# Designing a minibinder against a YkgJ family cysteine cluster protein

The target is a YkgJ family cysteine cluster protein from Candidatus Woesearchaeota.

Target sequence: MTIAQVAASARRSLGPYCESECRALCCSKGILPIDAKSQPRFGNPGSFIVLDNGCPHLFASKCRIYQNRPSACREYPIWVRGNTVTLSTGCPGVQSGKFYAHERQLLRLGATVLRQ

Starting binder: SIVRKEILQLKKFLKSSKNSKKFKEALKEVDKLLDLSRDSSTSEEEMEKLLSEFIHKYHFLFFHFQ

A model of the two together, with the target as the first chain:
Amino acid sequence: MTIAQVAASARRSLGPYCESECRALCCSKGILPIDAKSQPRFGNPGSFIVLDNGCPHLFASKCRIYQNRPSACREYPIWVRGNTVTLSTGCPGVQSGKFYAHERQLLRLGATVLRQ
Amino acid sequence: SIVRKEILQLKKFLKSSKNSKKFKEALKEVDKLLDLSRDSSTSEEEMEKLLSEFIHKYHFLFFHFQ
């Protein structure tokens, strides 16, 4: 498996836990980068939006554009940049240590793993 | 400029974060971007590129905030 494939597997393993936590973390407060493809869905805001009062696409506790989420939302809580994999310390799944097995796999593949 | 406003908003948000210690290097880069945005020789297109590069490099800041 590649580094990217291991990261994708790790993201999938969080599916059940992150559906409610993603609504709390990525949809409640912070800064959300908006890629070019996502611009029309957010009113062409430019580089990012600030989530002061929740995401505009959070409706009835679900993301109404889930299949067309910005790349940042699809990557959270695990970002791959070349040989570096970053695990978000804002994610309860990362904090609980659920990714220790995935981390060992990543290290065997030569990845640098950071928690940030 | 639109980009300068985005850089100022980003700086304000990062400085108010409870995670400001780990954002220390990112805040230095934001100040550099802000200084460049005030330089008349730096085009809006160049500033857009530099901000895009910053967001790519510091992707971990952009959910990791409050």
């Amino acid at each position: 498996m590649t580094i990217a494939q291991v990261a994708a597997s790790a993201r999938r393993s969080l599916g059940p836990y992150c559906e409610s936590e993603c609504r709390a973390l990525c949809c409640s407060k912070g800064i959300l980068p908006i890629d070019a493809k996502s611009q029309p869905r957010f009113g062409n805001p430019g580089s990012f939006i600030v989530l002061d009062n929740g995401c505009p696409h959070l409706f009835a506790s679900k993301c109404r554009i889930y299949q067309n989420r910005p790349s940042a939302c699809r990557e959270y809580p695990i970002w791959v940049r070349g040989n570096t994999v970053t695990l978000s310390t804002g994610c309860p799944g990362v904090q609980s240590g659920k990714f220790y097995a995935h981390e060992r796999q990543l290290l065997r593949l030569g990845a640098t793993v950071l928690r940030q | 400029s639109i980009v300068r406003k985005e850089i100022l908003q980003l700086k304000k948000f990062l400085k108010s974060s409870k995670n400001s210690k780990k954002f220390k290097e990112a805040l230095k880069e934001v100040d550099k971007l802000l200084d460049l945005s005030r330089d008349s020789s730096t085009s809006e297109e160049e500033m857009e590129k530099l901000l895009s590069e910053f967001i790519h490099k510091y992707h971990f800041l952009f959910f990791h905030f409050q």

Every structure and every effect on binding described here was predicted by computation, not measured.

## Helix 3 and the C-terminal loop

The first candidate, Phe60Asp+Phe63Val+Gln66Phe, brought a large predicted loss. In the starting binder, Phe60 lay against the target's Trp79 and Gln116, Phe63 nestled among the target's Cys26, Leu32, Ala72, Cys73 and Tyr76, and Gln66 had no steady partner. The candidate could not be placed confidently. Removing the two aromatic rings probably cost nonpolar packing, though no single replacement could be blamed.

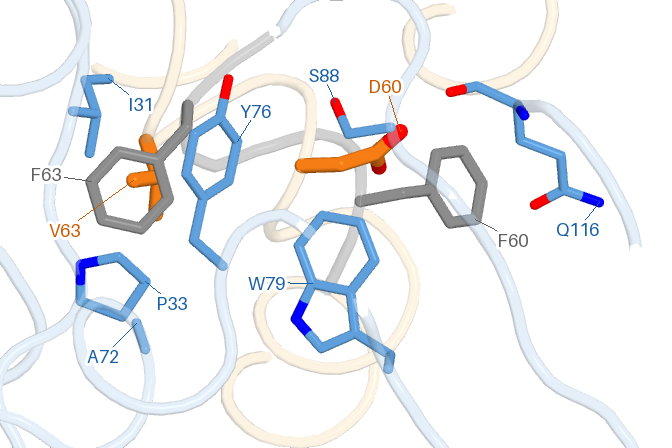
Phe63Val and Phe60Asp near the target's Ala72, Tyr76 and Trp79, with old side chains in gray, new ones in orange and target residues in blue. Throughout, dashed lines are the polar contacts of just the one model drawn; the discussion ignores those that don't recur across predictions.

His56Tyr+His59Thr+Phe62Leu ranked better than the starting binder. Tyr56 still rested on the target's Arg81 and added a hydrogen bond to it through its own backbone. Thr59 kept the target's Trp79 but left Arg81. Leu62 gave up the target's Pro33, stayed on Ile31 and formed a backbone-to-backbone hydrogen bond with it. Smaller side chains may have let the main chains approach, but the contributions could not be separated. All three replacements were carried forward.

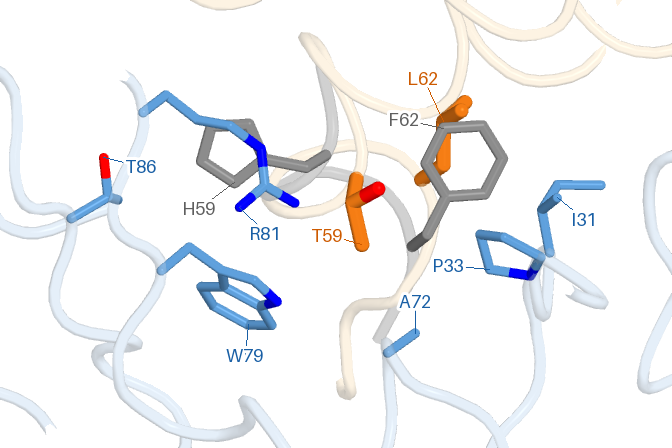
His59Thr and Phe62Leu beside the target's Ile31, Pro33, Trp79 and Arg81.

Glu6Ala+Phe63Trp+His64Gln was expected to hurt badly, and it yielded no reliable complex. The binder's Glu6 had hydrogen-bonded to both the side chain and backbone of the target's Ser47, which an alanine side chain cannot do. Tryptophan may also have been too bulky where Phe63 met the target's Leu32, Pro33, Ala72 and Cys73. His64 had only grazed the target's Lys29.

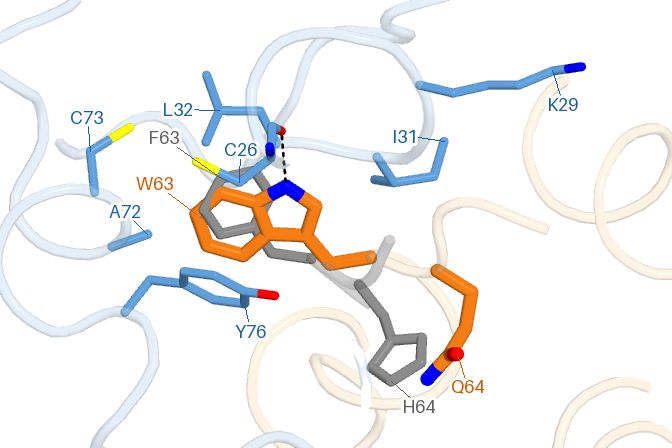
Phe63Trp and His64Gln with the target's Lys29, Leu32, Ala72 and Cys73.

His64Asn gave a predicted gain. Where histidine had been almost idle, asparagine lay against the target's Trp79 and hydrogen-bonded to Ser88 and the backbone of Gln116. Its short amide, able both to donate and to accept hydrogen bonds, apparently suited this polar site well enough to offset a lost backbone bond between the binder's Phe63 and the target's Ile31. This candidate became the best design so far.

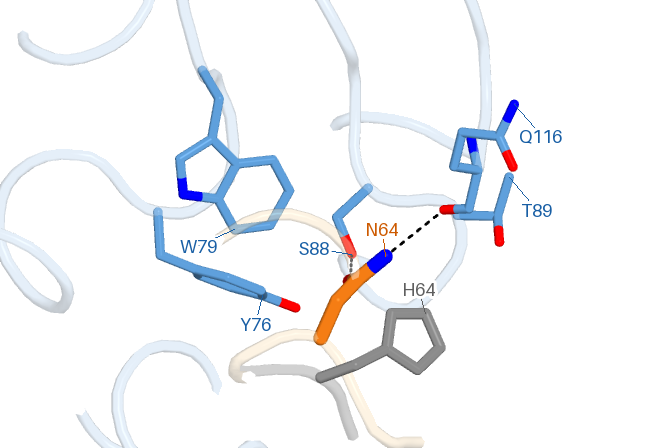
His64Asn near the target's Trp79, Ser88 and Gln116.

Phe63Leu was expected to be a weaker binder than the best design so far. The ring had reached the target's Ile31, Leu32, Pro33, Leu51, Ala72 and Cys73, whereas leucine kept only Leu32 and Ala72. Being nonpolar was evidently not enough, and the pocket seemed to need the breadth of a phenyl ring.

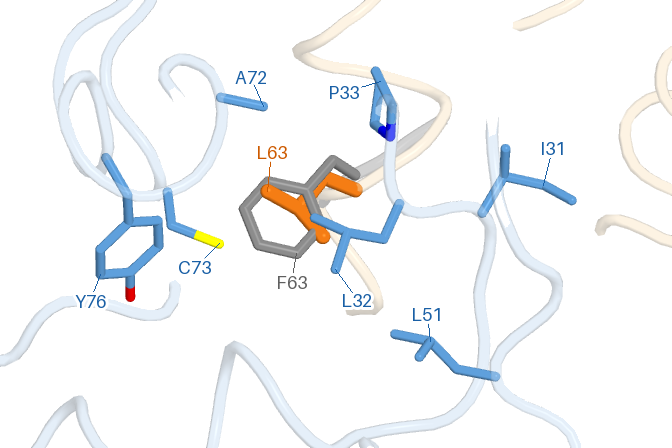
Phe63Leu among the target's Ile31, Leu32, Pro33, Leu51, Ala72 and Cys73.

Phe60Pro+Leu61Val+Phe63Leu also ranked worse. Leu63 again touched only the target's Leu32 and Ala72. Pro60 retained the target's Trp79 and Thr86 but lost Gln116, which Val61 just brushed where Leu61 had had no partner. The underfilled pocket could account for the result, since Phe63Leu alone had been unfavorable.

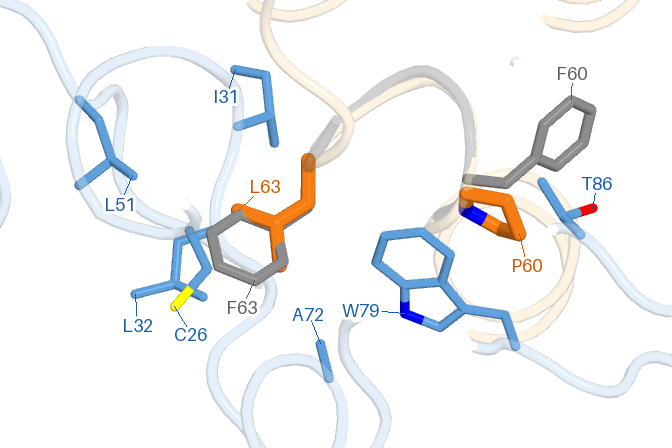
Phe63Leu and Phe60Pro with the target's Leu32, Ala72, Trp79 and Thr86.

With Leu62Lys came a large predicted loss, and the binder no longer had a convincing placement. Leucine had covered the target's Ile31 while their backbones hydrogen-bonded. Lysine could in principle make the same backbone bond, so the likelier problem was a charged side chain against a nonpolar surface.

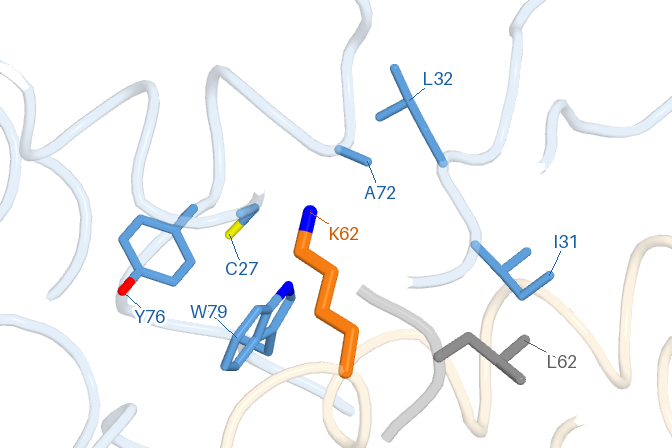
Leu62Lys, laid onto the earlier design's pose, near the target's Ile31, Leu32 and Ala72.

## Helices 2 and 3

Phe23Trp left the ranking essentially unchanged. Neither ring at this helix 2 position made steady contact with the target, so the larger one had no evident way to contribute. Phe23 stayed.

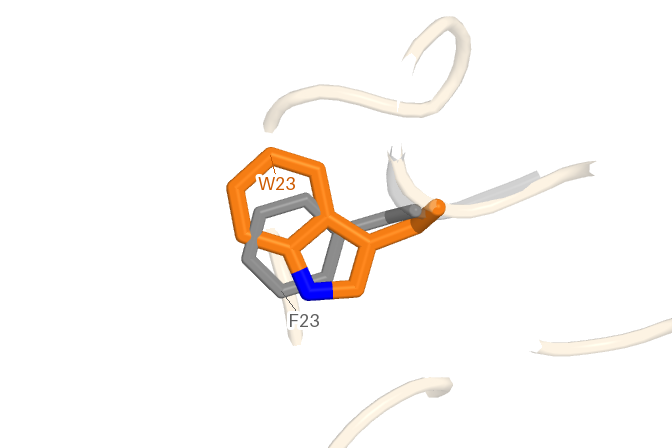
Phe23Trp, with no target residue close enough to be drawn.

Ile55Phe, in helix 3, was expected to hurt. Isoleucine had touched the target's Pro33, and phenylalanine reached Phe48 as well. However, the binder's Glu6 and Gln9 lost their packing on that same Phe48, and its Leu10 left the target's Ile31. The ring may have crowded helix 1, at a cost that new contacts elsewhere did not repay.

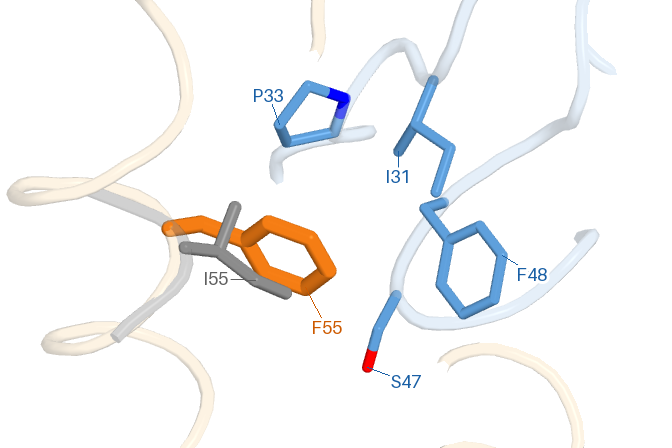
Ile55Phe beside the target's Ile31, Pro33, Ser47 and Phe48.

Phe60Pro on its own ranked about level with the best design so far. Proline held on to the target's Trp79 and Thr86 and exchanged Gln116 for Arg81. Nearby, the binder's Phe63 and Asn64 both picked up the target's Tyr76, while Phe63 lost Ile31 and Ala72. A compact nonpolar ring seemed an adequate substitute here, but with no advantage it was not adopted.

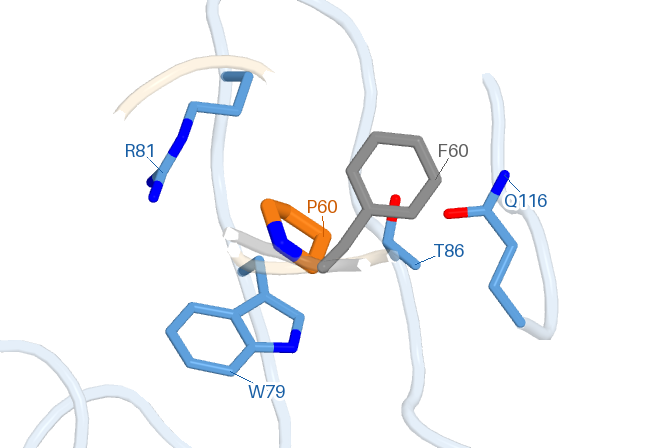
Phe60Pro with the target's Trp79, Arg81, Thr86 and Gln116.

Ser16Ala+Ile55Leu+Phe60Pro likewise made little predicted difference. Binder position 16 had no steady partner before or after. Leu55 extended from the target's Pro33 to Ser47 and Phe48, and Pro60 again kept Trp79 and Thr86 without Gln116. Contacts shifted with no net benefit, and none of the replacements was retained.

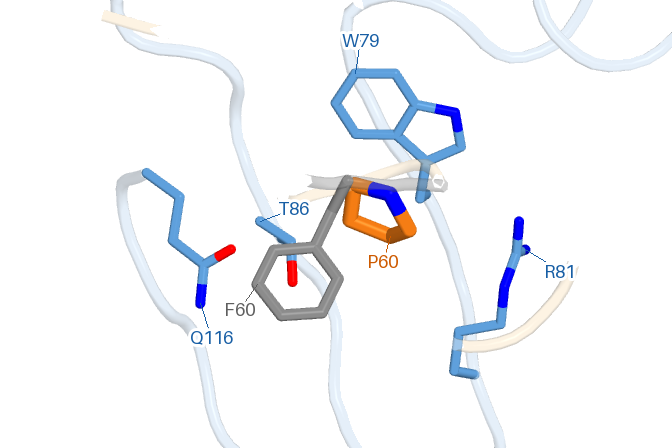
Phe60Pro in the combined candidate, near the target's Trp79, Arg81, Thr86 and Gln116.

Taken alone, Ile55Leu was expected neither to help nor to hurt. Leucine added the target's Ser47 and Phe48 to Pro33, while the binder's Glu6 stopped packing on Phe48. Unlike phenylalanine at this position, it left the contacts of the binder's Gln9 and Leu10 intact, suggesting room for a medium aliphatic side chain. Ile55 remained.

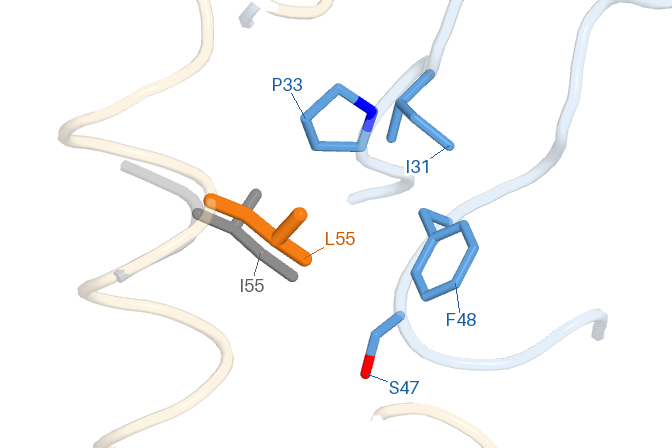
Ile55Leu beside the target's Pro33, Ser47 and Phe48.

## Helix 1 and the C-terminal segment

Leu10Gly+Thr59Tyr+Leu62Trp ranked far worse, with no dependable binding arrangement. Glycine removed a side chain that had packed against the target's Ile31 and Phe48, and it tends to destabilize helices. The other replacements put large rings where Thr59 had met the target's Trp79 and Leu62 its Ile31. A cavity, crowding or both could have been responsible.

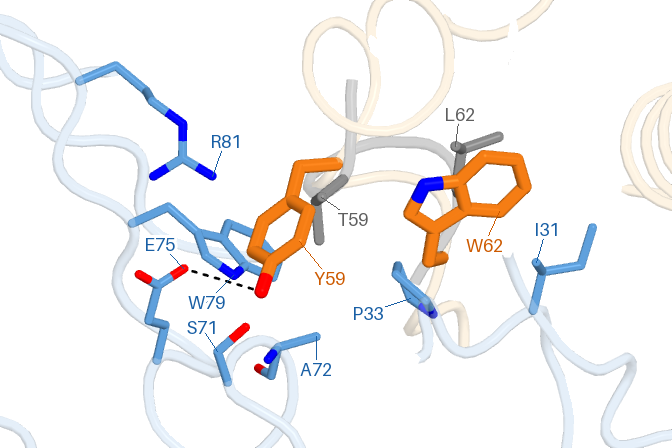
Thr59Tyr and Leu62Trp near the target's Ile31, Pro33, Trp79 and Arg81.

Phe13Trp produced a predicted loss. Tryptophan preserved the packing on the target's Gly30 and Ile31 and added contact with Asp52, including a hydrogen bond. These contacts did not explain the outcome, which showed that an extra hydrogen bond need not improve a design.

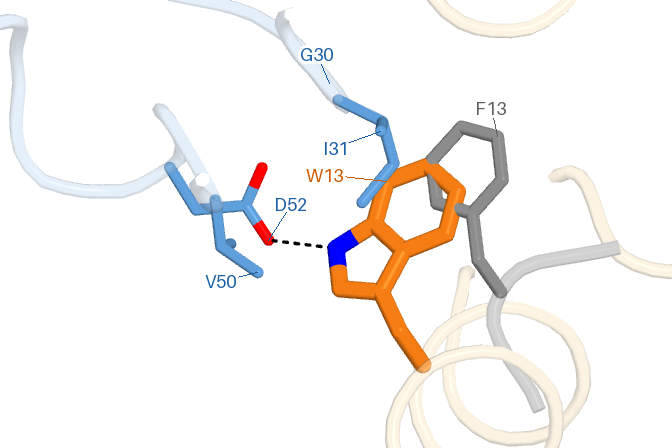
Phe13Trp with the target's Gly30, Ile31, Val50 and Asp52.

Tyr56Leu+Phe60Val+Asn64Glu was expected to be a much weaker binder. Leu56 hardly reached the target's Arg81 and lacked the backbone bond to it, while Val60 kept Trp79 but lost Thr86 and Gln116. Glu64 hydrogen-bonded to the target's Trp79 and Ser88 but no longer to the Gln116 backbone. The binder's grip on these target strands seemed to loosen in several places at once, leaving each replacement's share unknown.

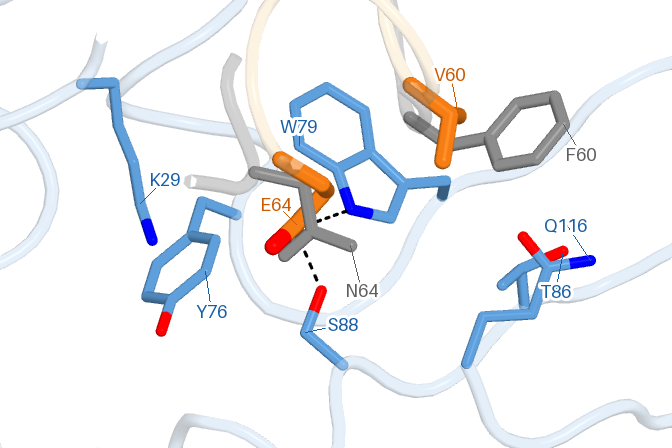
Asn64Glu and Phe60Val near the target's Trp79, Thr86, Ser88 and Gln116.

Leu62Val ranked worse than the best design so far. Valine kept both the packing and the backbone bond with the target's Ile31, and the binder's Thr59 even gained a hydrogen bond to the target's Arg81. The contacts gave no clear reason, although valine's shorter reach and lower helix propensity might have mattered.

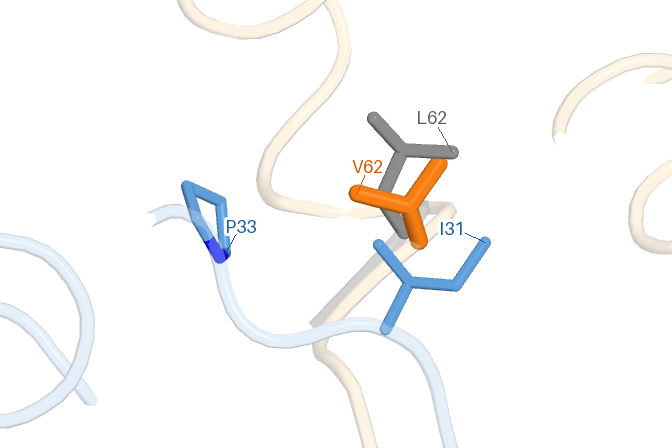
Leu62Val beside the target's Ile31 and Pro33.

For Phe13Met+Tyr56His+Leu62Val, the predicted loss was large. Met13 stayed on the target's Ile31 but traded Gly30 for Val50. His56 kept tyrosine's interactions with the target's Arg81 and added a hydrogen bond. Val62 retained its contacts, while the binder's Phe63 slipped off the target's Ile31. Leu62Val alone had cost less, so the other replacements, separately or together, probably deepened the loss.

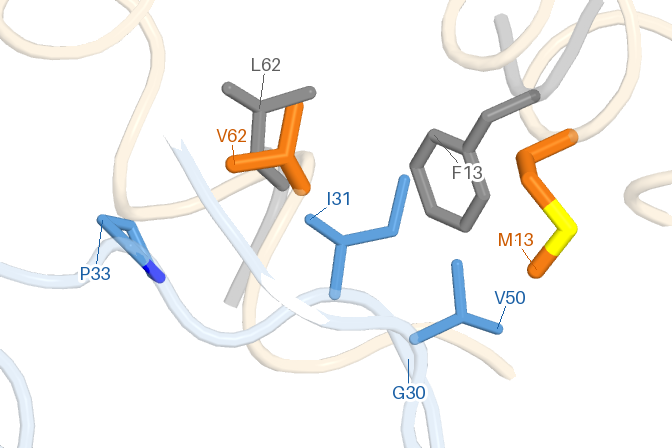
Phe13Met and Leu62Val with the target's Gly30, Ile31, Pro33 and Val50.

Phe60Pro+Asn64His+Phe65Ser was expected to hurt. His64 left the target's Trp79, Ser88 and Gln116 for Cys26, Tyr76 and Gly90, hydrogen-bonding to Tyr76 and the Lys29 backbone. Ser65 only skimmed the target's Lys29, on which phenylalanine had rested, and Pro60 again lost Gln116. Because proline alone had been neutral, the loop replacements were the likelier cause, consistent with the earlier preference for asparagine over histidine.

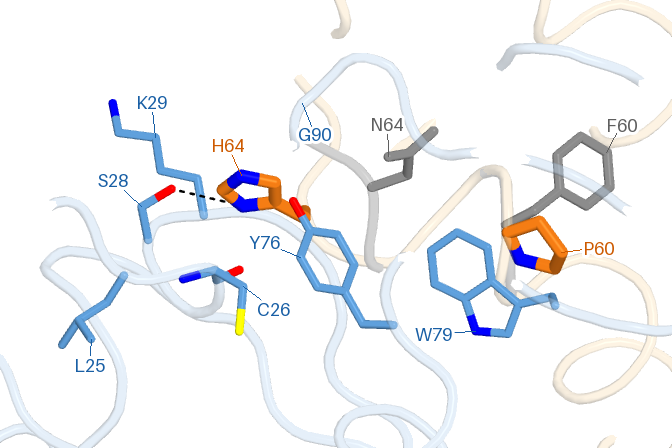
Asn64His and Phe60Pro near the target's Cys26, Lys29, Tyr76, Trp79 and Gly90.

Leu62Ala+Asn64Ile+Phe65Thr ranked far worse and could not be positioned with confidence. Alanine offered little to cover the target's Ile31, isoleucine had no amide for Ser88 and the Gln116 backbone, and threonine removed the ring that had lain on Lys29. Any or all of these changes could have unseated the binder.

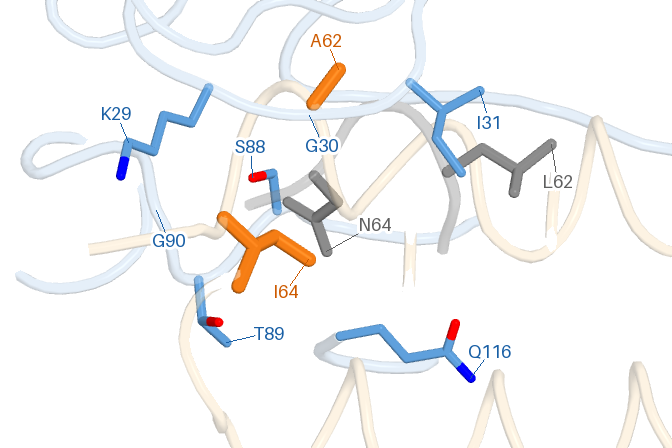
Asn64Ile and Leu62Ala with the target's Lys29, Ile31, Ser88 and Gln116.

## The interface as a whole

The best design overall carried His56Tyr+His59Thr+Phe62Leu+His64Asn. It ranked far better than the starting binder and had a confidently predicted interface.

Final binder: SIVRKEILQLKKFLKSSKNSKKFKEALKEVDKLLDLSRDSSTSEEEMEKLLSEFIYKYTFLLFNFQ

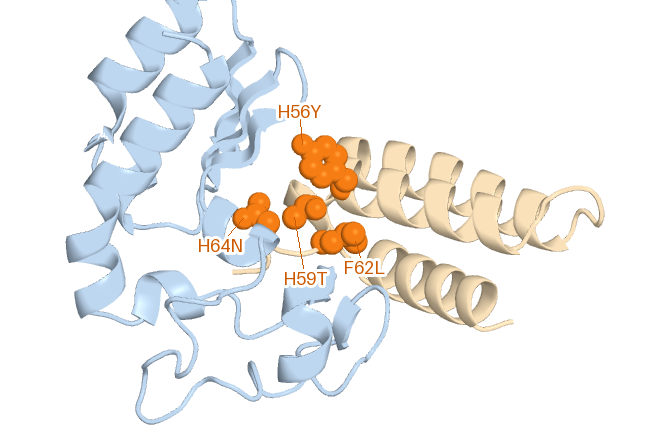
The final complex, with the target in pale blue, the binder in pale orange and side chains that differ from the start as orange spheres.

The predictions favored close nonpolar packing around the target's Ile31, Leu32 and Pro33. That meant phenylalanine at binder position 63, reaching the target's Ala72 and Cys73, and leucine at 62, whose backbone bonded to the target's Ile31. They also preferred phenylalanine to tryptophan at binder position 13, and isoleucine or leucine to phenylalanine at 55. In helix 1, Glu6 bonded to the target's Ser47 and Leu10 covered its Ile31 and Phe48, though neither binder residue was varied alone.

Along the target's strands, the predictions favored asparagine at binder position 64, with hydrogen bonds to the target's Ser88 and Gln116 backbone. The binder's Tyr56 on the target's Arg81 and Thr59 on its Trp79 were supported only as a group with Leu62. Binder position 60 accepted phenylalanine or proline against the target's Trp79 and Thr86.

The changes to avoid, according to the predictions, were a smaller side chain at binder position 63, lysine or valine at 62, and extra bulk at 13 or 55. Additional contacts alone were a poor guide to which candidate would rank better.